# Mutating a minibinder against a Rab protein

The target is the Ras-related protein Rab from Prostigmata.

Target sequence: MSSTFYNGPADQFKEYLFKILVIGEIASGKTSFVKRYVHKLFSTNYRSTIGVDFALKAVKWGDDKIVRIQLWDIAGQERFGNMTRVYYKEAVGAFIVCDVTRKQTLDAIPKWKSDLDSKVTLADGSRVPTVLLLNKCDMEKGEWALDTIFLDSFCRDHGIEAWFYTSAKENINIDEAAQFLISLIMQKQNSLDRDDNFNESIKITRQQDDSTPVKTCC

Starting binder sequence: MRRRRRRGEWIYLRFHFEDGRKPKLEEASAELKSPRDRRRVERALEAFRSGDYERRVEELDRLSRELR

Predicted structure:
């Protein structure tokens, strides 16, 4: 196969840089999600995040694309005023994380979503696509987290594209949730790539189809 | 000849901003394939010490673009 490189038939992969935020209440497992996704490890030594986690990972997308995923996990104390606007700038997607054992982490999500929507939009003015992570699904869920009709309604009511049960400890749905969000972002990016001009940053139209997300938990 | 720098590359940095005036790098790990990319990561870590909020964001964005 002398004409084929390991990365496909041409040396010139189309490369993308997607900035994705990870937001949600303290101790919901944002940091653990990021670490599991990036280097597939889980640590039991948790400390409250009072700062910023930054991660970068390259993934192959199909036969001809490389997507670089830039993840920003911002601690609550860095949420003051214009500082979060600098961190949020040019984001094209977000994960909003809650803890299935603590209802108050879900109750805070509308505030996080509203704050996100007020600070960043896609180039076409539409909302940044978001995915809800019901994290720590390896632990006993509160009744609200078992009610999938409620969860579907909650996402619909707040403009969240989908939800997934996730567990960083057991590595449940981590890659799947990321692949889903990346696919939404990529679909918008493919539409923009047909225009010339750097122009159009990524645009996402929210889909109301059904696609029930994969929902697996121990 | 293979192009390896694109596969499996990742970086994780954790900065701590508690009461101290300057952020402190609490954790850093990476899998990188070239000495040039290592130097780029070291440059980004040096920006960590500046305390300049916008500069930290700018340097991390630059790192993301340069690791291509």
């Amino acid at each position: 196969m002398s004409s084929t490189f390991y990365n496909g038939p041409a040396d010139q992969f189309k490369e993308y840089l997607f900035k994705i935020l990870v937001i949600g209440e303290i101790a919901s497992g944002k940091t653990s999600f990021v670490k599991r996704y990036v280097h597939k490890l889980f640590s039991t030594n948790y400390r409250s995040t009072i700062g910023v986690d930054f991660a970068l990972k390259a993934v192959k997308w199909g036969d001809d694309k490389i997507v670089r995923i830039q993840l920003w996990d911002i601690a609550g104390q860095e949420r003051f005023g214009n500082m979060t606007r600098v961190y949020y700038k040019e984001a094209v997607g977000a994960f909003i994380v809650c803890d299935v054992t603590r209802k108050q982490t879900l109750d805070a999500i509308p505030k996080w979503k509203s704050d996100l929507d007020s600070k960043v939009t896609l180039a076409d003015g539409s909302r940044v696509p978001t995915v809800l992570l019901l994290n720590k699904c390896d632990m006993e869920k509160g009744e609200w987290a078992l009610d999938t009709i409620f969860l579907d309604s909650f996402c619909r009511d707040h403009g969240i594209e989908a939800w997934f049960y996730t567990s960083a400890k057991e590595n449940i749905n981590i890659d799947e949730a990321a692949q889903f969000l990346i696919s939404l972002i990529m679909q918008k990016q493919n539409s923009l790539d047909r225009d010339d001009n750097f122009n159009e940053s990524i645009k996402i139209t929210r889909q109301q189809d059904d696609s029930t997300p994969v929902k697996t938990c121990c | 000849m293979r192009r390896r720098r694109r596969r499996g590359e990742w970086i994780y940095l954790r900065f701590h901003f508690e009461d101290g005036r300057k952020p402190k790098l609490e954790e850093a790990s990476a899998e990188l394939k070239s000495p040039r990319d290592r130097r780029r990561v070291e440059r980004a870590l040096e920006a960590f010490r500046s305390g300049d909020y916008e500069r930290r964001v700018e340097e991390l964005d630059r790192l993301s673009r340069e690791l291509r």

All structures here are predicted, and every outcome is computed from them rather than measured.

## L67->A

What happens when the binder's loop residue L67 shrinks to alanine? The design comes out behind in the prediction. L67 rests against target L56, and its backbone hydrogen-bonds to target R68. Alanine may be too short to cover L56, but the mutant cannot be placed reliably on the target, so its contacts are unknown. The starting design remains the template, the running best on which each trial builds.

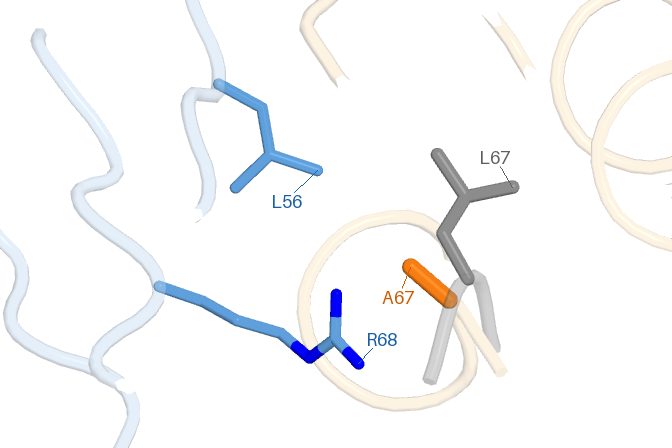
L67->A beside target L56 and R68, with the old side chain gray, the new one orange and target residues blue. Dashes in these pictures mark polar contacts in a single prediction; the text follows the consensus of the predictions, so the two can differ.

## W10->Q and F17->S

Can polar residues stand in for the binder's W10 and F17? The pair is predicted to diminish binding. W10, on the first strand, lies against target V38, H39 and K57, while loop residue F17 meets target G51, V52 and E78. The mutant yields no trustworthy pose. Lost aromatic surface is a plausible cause, though neither mutation can be blamed alone.

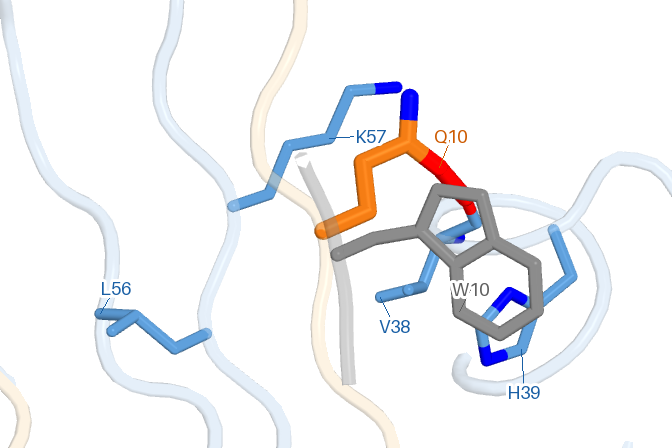
W10->Q with target V38, H39, L56 and K57.

## R5->F and R56->F

What if binder arginines R5 and R56 both become phenylalanine? This design is far superior by the score and becomes the template. Neither arginine holds a lasting contact. Now F5, in the opening loop, lies against target A58, V59, K60 and I66, and F56, on the second helix, meets target V52, W72 and M83. These largely nonpolar surfaces probably suit rings better than charges, but the credit belongs to the pair.

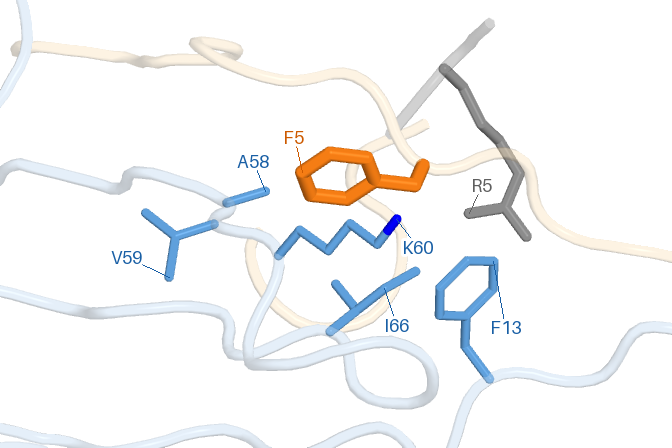
R5->F with target F13, A58, V59, K60 and I66, the old binder overlaid on the new pose.

## L63->R

How does arginine fare in place of L63 on the binder's second helix? It is expected to reduce affinity sharply. The leucine only grazes target L56, and arginine finds no stable partner. Nearby, binder F56, L60 and S64 lose their packing against target V52, W72 and L17, respectively. L63 may therefore help seat the helix despite making little contact itself.

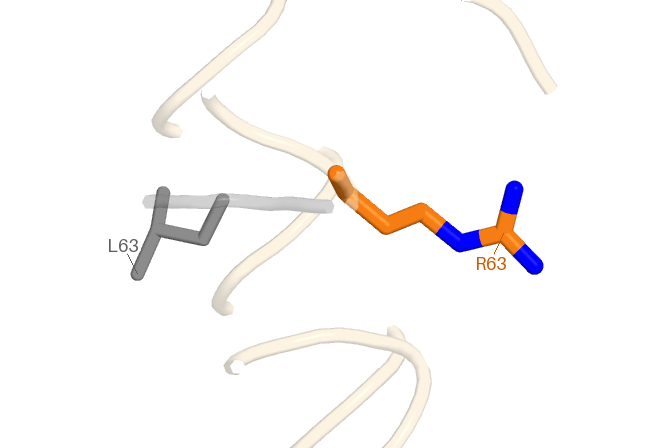
L63->R, with the old binder overlaid on the new pose.

## E9->D and D61->N

Do the conservative mutations E9->D and D61->N matter? The design comes out about level in the prediction, and the template stays. On the binder's first strand, D9 keeps the backbone hydrogen bond to target A58. On its second helix, N61 still hydrogen-bonds to target Q70, suggesting that this bond needs no charge. A salt bridge appears between binder E54 and target R85, without a net benefit.

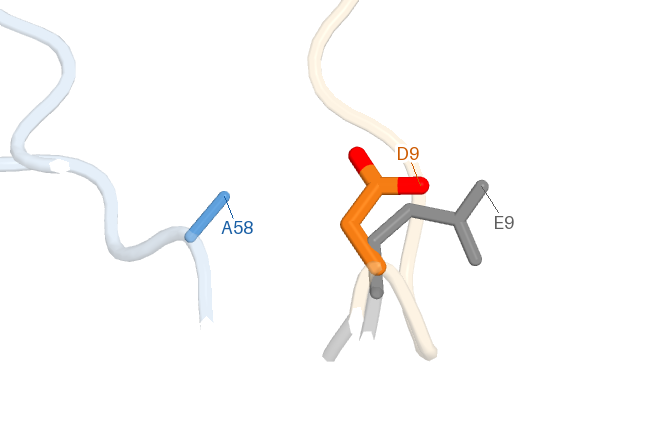
E9->D beside target A58.

## A28->E

What does glutamate do in place of A28 on the binder's second strand? It is predicted to boost binding, and it joins the template. Alanine has no consistent contact, whereas the longer, negative side chain forms a salt bridge with target K35. That charge pairing is the likely reason, although binder E54 also gains a bridge to target R85.

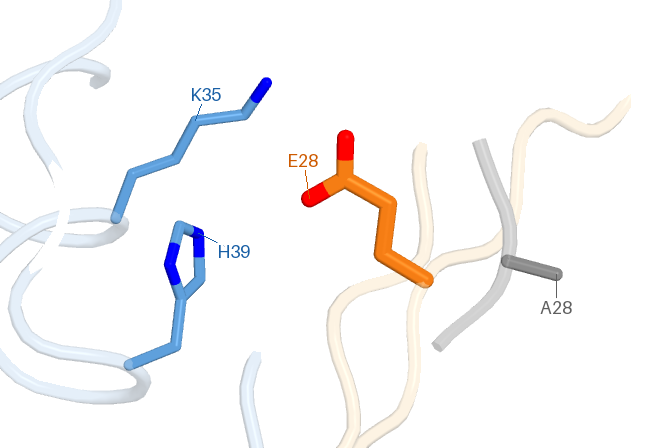
A28->E with target K35 and H39.

## R7->D and E27->Q

Where do R7->D in the binder's opening loop and E27->Q on its second strand leave the design? Far behind in the prediction. Position 7 engages the target neither before nor after, and Q27 gains a hydrogen bond to target K35. Meanwhile, binder F56 and S64 stop packing against target V52 and Q70. Those losses may matter, but the contacts at the mutated sites do not explain the drop.

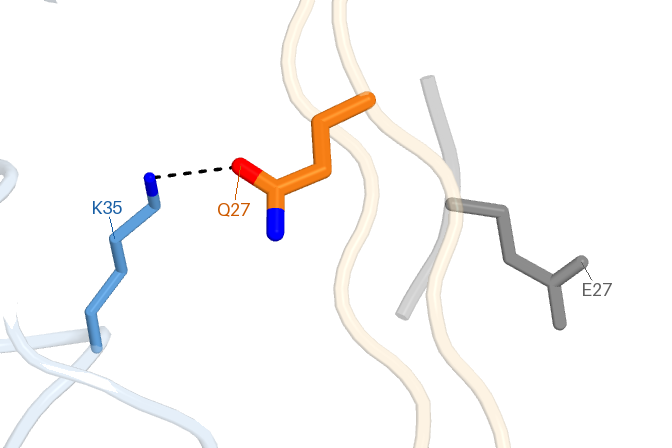
E27->Q beside target K35, the old binder overlaid on the new pose.

## E9->D

And what does E9->D do by itself? On this template it is inferior by the score. The binder's backbone hydrogen bond to target A58 disappears, leaving D9 just brushing target L56, K57 and A58. Aspartate generally favors strands less than glutamate does, but it kept this bond earlier, so any such cost seems to depend on the surrounding sequence.

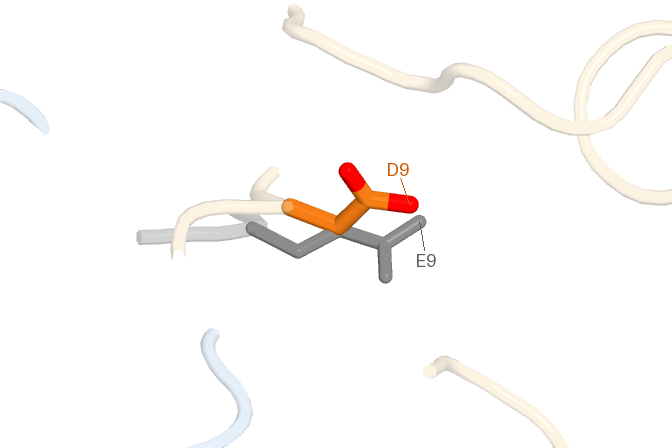
A close view of E9->D on the binder.

## Y53->V and L67->D

What follows from pairing Y53->V on the binder's second helix with L67->D just beyond it? Predicted binding is greatly diminished. Y53 spans target F80, N82 and M83, while valine reaches only M83. D67 gives up leucine's contacts with target L56 and R68, and the binder shifts on the target. Thinner packing at both ends of the helix could explain the result.

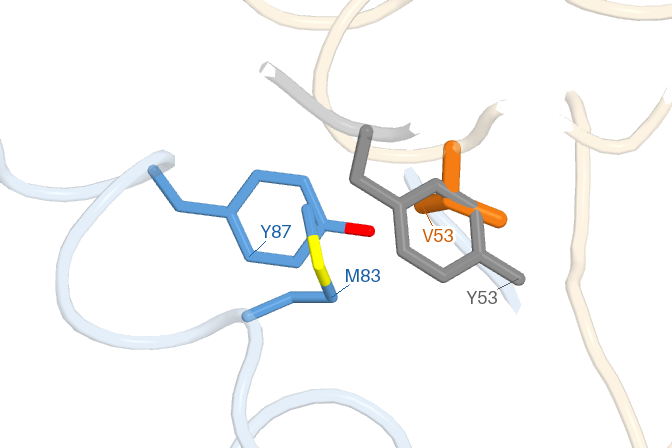
Y53->V with target M83 and Y87, the old binder overlaid on the new pose.

## R7->D and E31->I

How does R7->D behave alongside another binder loop mutation, E31->I? This pair comes out ahead in the prediction, and both enter the template. Unlike the arginine, D7 leans on target K60 and hydrogen-bonds to its backbone. Binder F5 moves from target V59, K60 and I66 to L56, K57 and R68, while position 31 stays unengaged. The opening loop may be better anchored, but D7 made no such contact when paired with E27->Q, and neither mutation is tested alone.

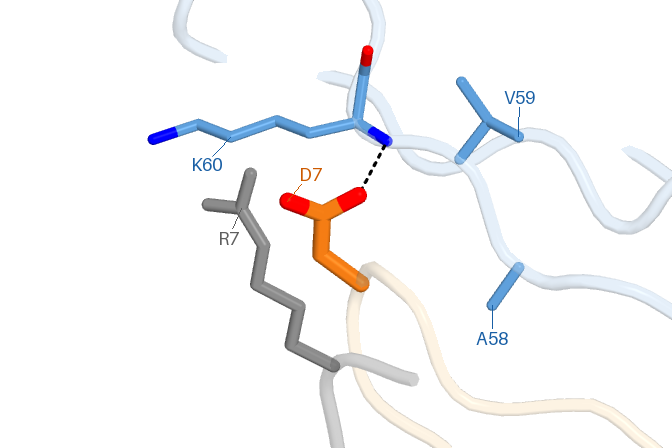
R7->D with target A58, V59 and K60.

## E28->W and R68->N

What is the effect of E28->W together with R68->N at the binder's tail? They are expected to reduce affinity. In the template, E28 forms a salt bridge with target K35 and a hydrogen bond with target H39, and tryptophan keeps neither. The tail loses only a glancing touch on target N7. The missing acid seems the likelier cause, though the trial cannot separate the two.

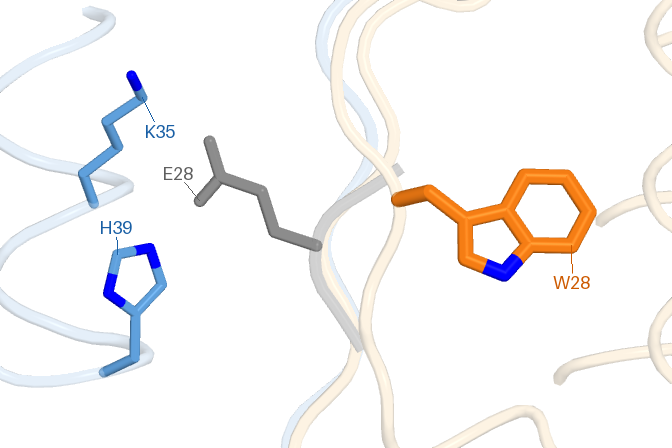
E28->W with target K35 and H39.

## E9->D and D19->P

Does anything change when E9->D comes with the loop mutation D19->P? The design is roughly equal by the score, so neither is kept. Binder D9 preserves the backbone bond to target A58, and position 19 has no regular partner as either aspartate or proline. Again, D9 appears tolerable when the strand pairing survives.

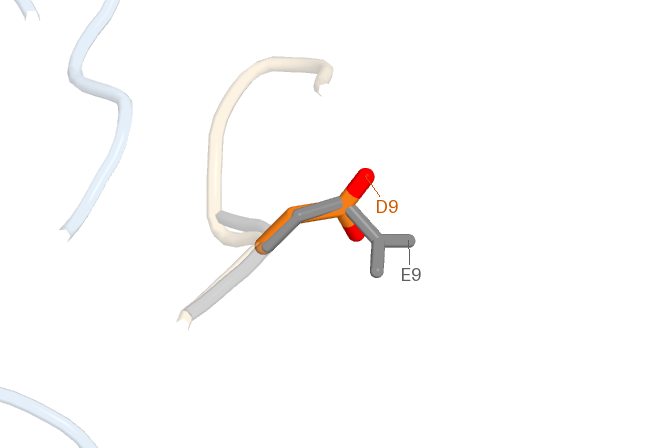
The binder's E9->D mutation up close.

## I11->L

Can the binder's first strand trade I11 for its isomer, leucine? The swap is predicted to diminish binding severely. The backbone bond to target L56 persists, but the side chain now packs against target F54 instead of L56. Binder E28 also loses its bridge to target K35. Isoleucine branches next to the backbone, a shape that favors strands and may fit better against L56.

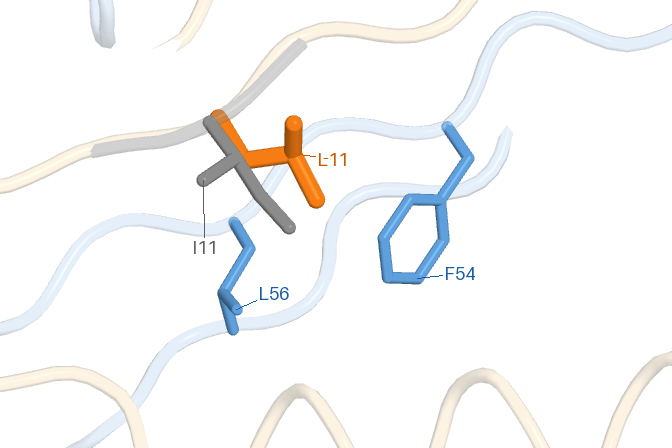
I11->L with target F54 and L56.

## I11->M and S64->I

What about methionine at I11, with isoleucine replacing S64 on the binder's second helix? The result is far inferior by the score. In the template both residues touch target L56, and S64 also lies against target L17 and hydrogen-bonds to target Q70. No dependable pose emerges for the mutant. Methionine lacks isoleucine's branching, and I64 adds bulk while removing a hydroxyl, so either could contribute.

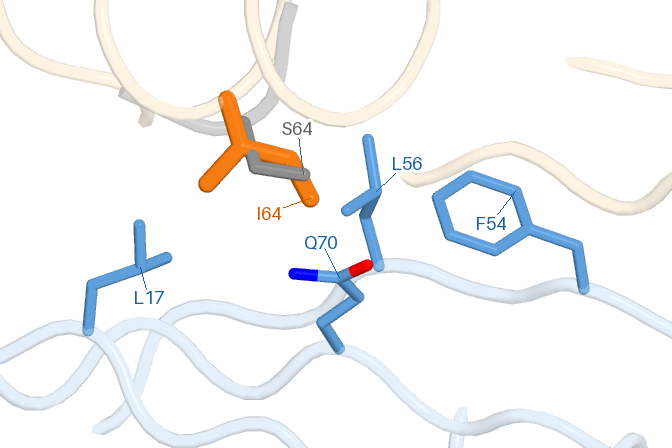
S64->I among target L17, F54, L56 and Q70.

## E28->A and S64->A

What if binder E28 and S64 both become alanine? The design falls far behind in the prediction. A28 loses the links to target K35 and H39. A64 still touches target L17 and L56 but no longer bonds to target Q70 or R68, and the pose moves. Undoing A28->E probably accounts for some of the loss, and removing serine's hydroxyl may add to it.

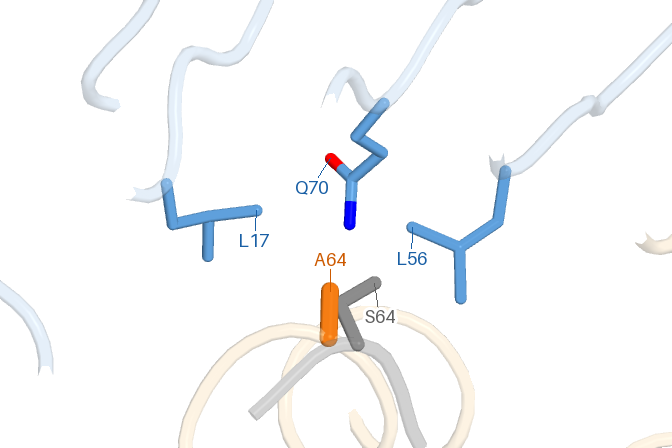
S64->A with target L17, L56 and Q70, the old binder overlaid on the new pose.

## G8->N and R65->E

How does the binder respond to G8->N on its first strand and R65->E on its second helix? Expected affinity is much reduced. N8 loses glycine's backbone bond to target A58. R65 lies along target L17 and hydrogen-bonds with target S2 and R68, whereas glutamate merely skims L17 and R68. Both strand and helix lose contacts, so the cost may be shared.

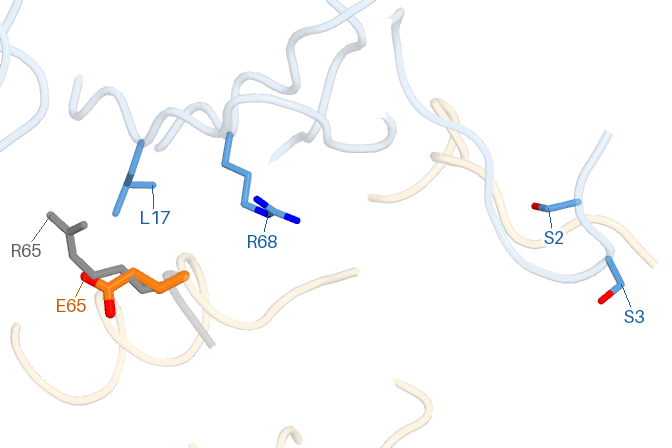
R65->E with target S2, S3, L17 and R68.

## R6->K and F15->V

What comes of R6->K in the binder's opening loop and F15->V on its first strand? Together they are far inferior by the score. Position 6 still grazes target A58, and position 15 keeps its backbone bond to target V52, so the local contacts offer no explanation. Elsewhere, binder R14 stops packing against target D53 and binder E28 loses its bond to target H39, hinting at an indirect effect.

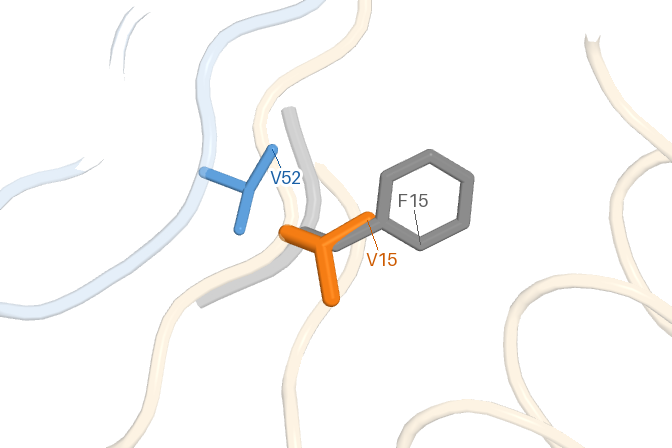
F15->V beside target V52.

## E54->H

How does histidine compare with E54 on the binder's second helix? It comes out far behind in the prediction. Glutamate rests against target V86, which histidine hardly reaches, perhaps because a rigid ring fits less readily than a flexible chain. Distant binder F5 also slides from target L56, K57 and R68 to V59 and K60, so the cause may not be purely local.

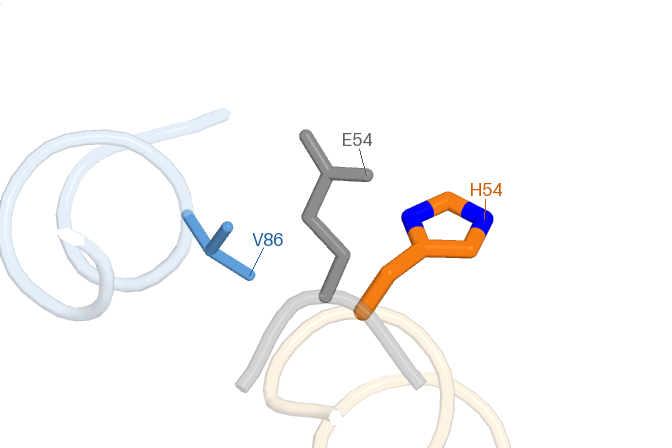
E54->H beside target V86.

## What the target wants from a binder

The best design carries R5->F, R7->D, A28->E, E31->I and R56->F. It is far superior to the start by the score, and its interface is predicted with confidence.

Final binder sequence: MRRRFRDGEWIYLRFHFEDGRKPKLEEESAILKSPRDRRRVERALEAFRSGDYERFVEELDRLSRELR

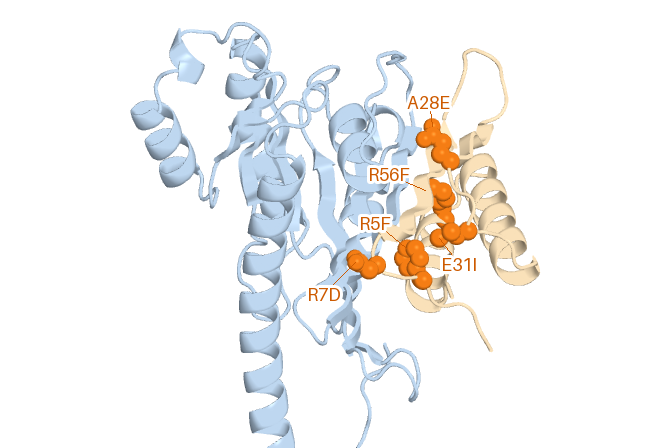
The whole final complex, with the target pale blue, the binder pale orange and side chains that differ from the start as orange spheres.

The predictions favor a binder whose first strand and following loop pair, backbone to backbone, with the target between I50 and A58. Along that stretch they favor keeping isoleucine at binder position 11 against target L56, along with the aromatic W10, F15 and F17, although these were changed only in paired mutations. Binder Y12 and R14 bond to target D53 but remain untested.

On the binder's second helix, the favored design sets aromatic Y53 against target F80 and M83, and nonpolar F56, V57 and L60 around target W72. It keeps E54 against target V86, the small, polar S64 beside target Q70, and the long R65 along target L17. At the edges, the predictions favor glutamate at binder position 28 facing target K35 and, with less direct evidence, F5 and D7 in the opening loop.

The mutations to avoid, by these predictions, are I11->L, E54->H, L63->R and L67->A, while E9->D is neutral at best. Even an isomer swap, or a change to a residue with hardly any target contact, can carry a large predicted cost.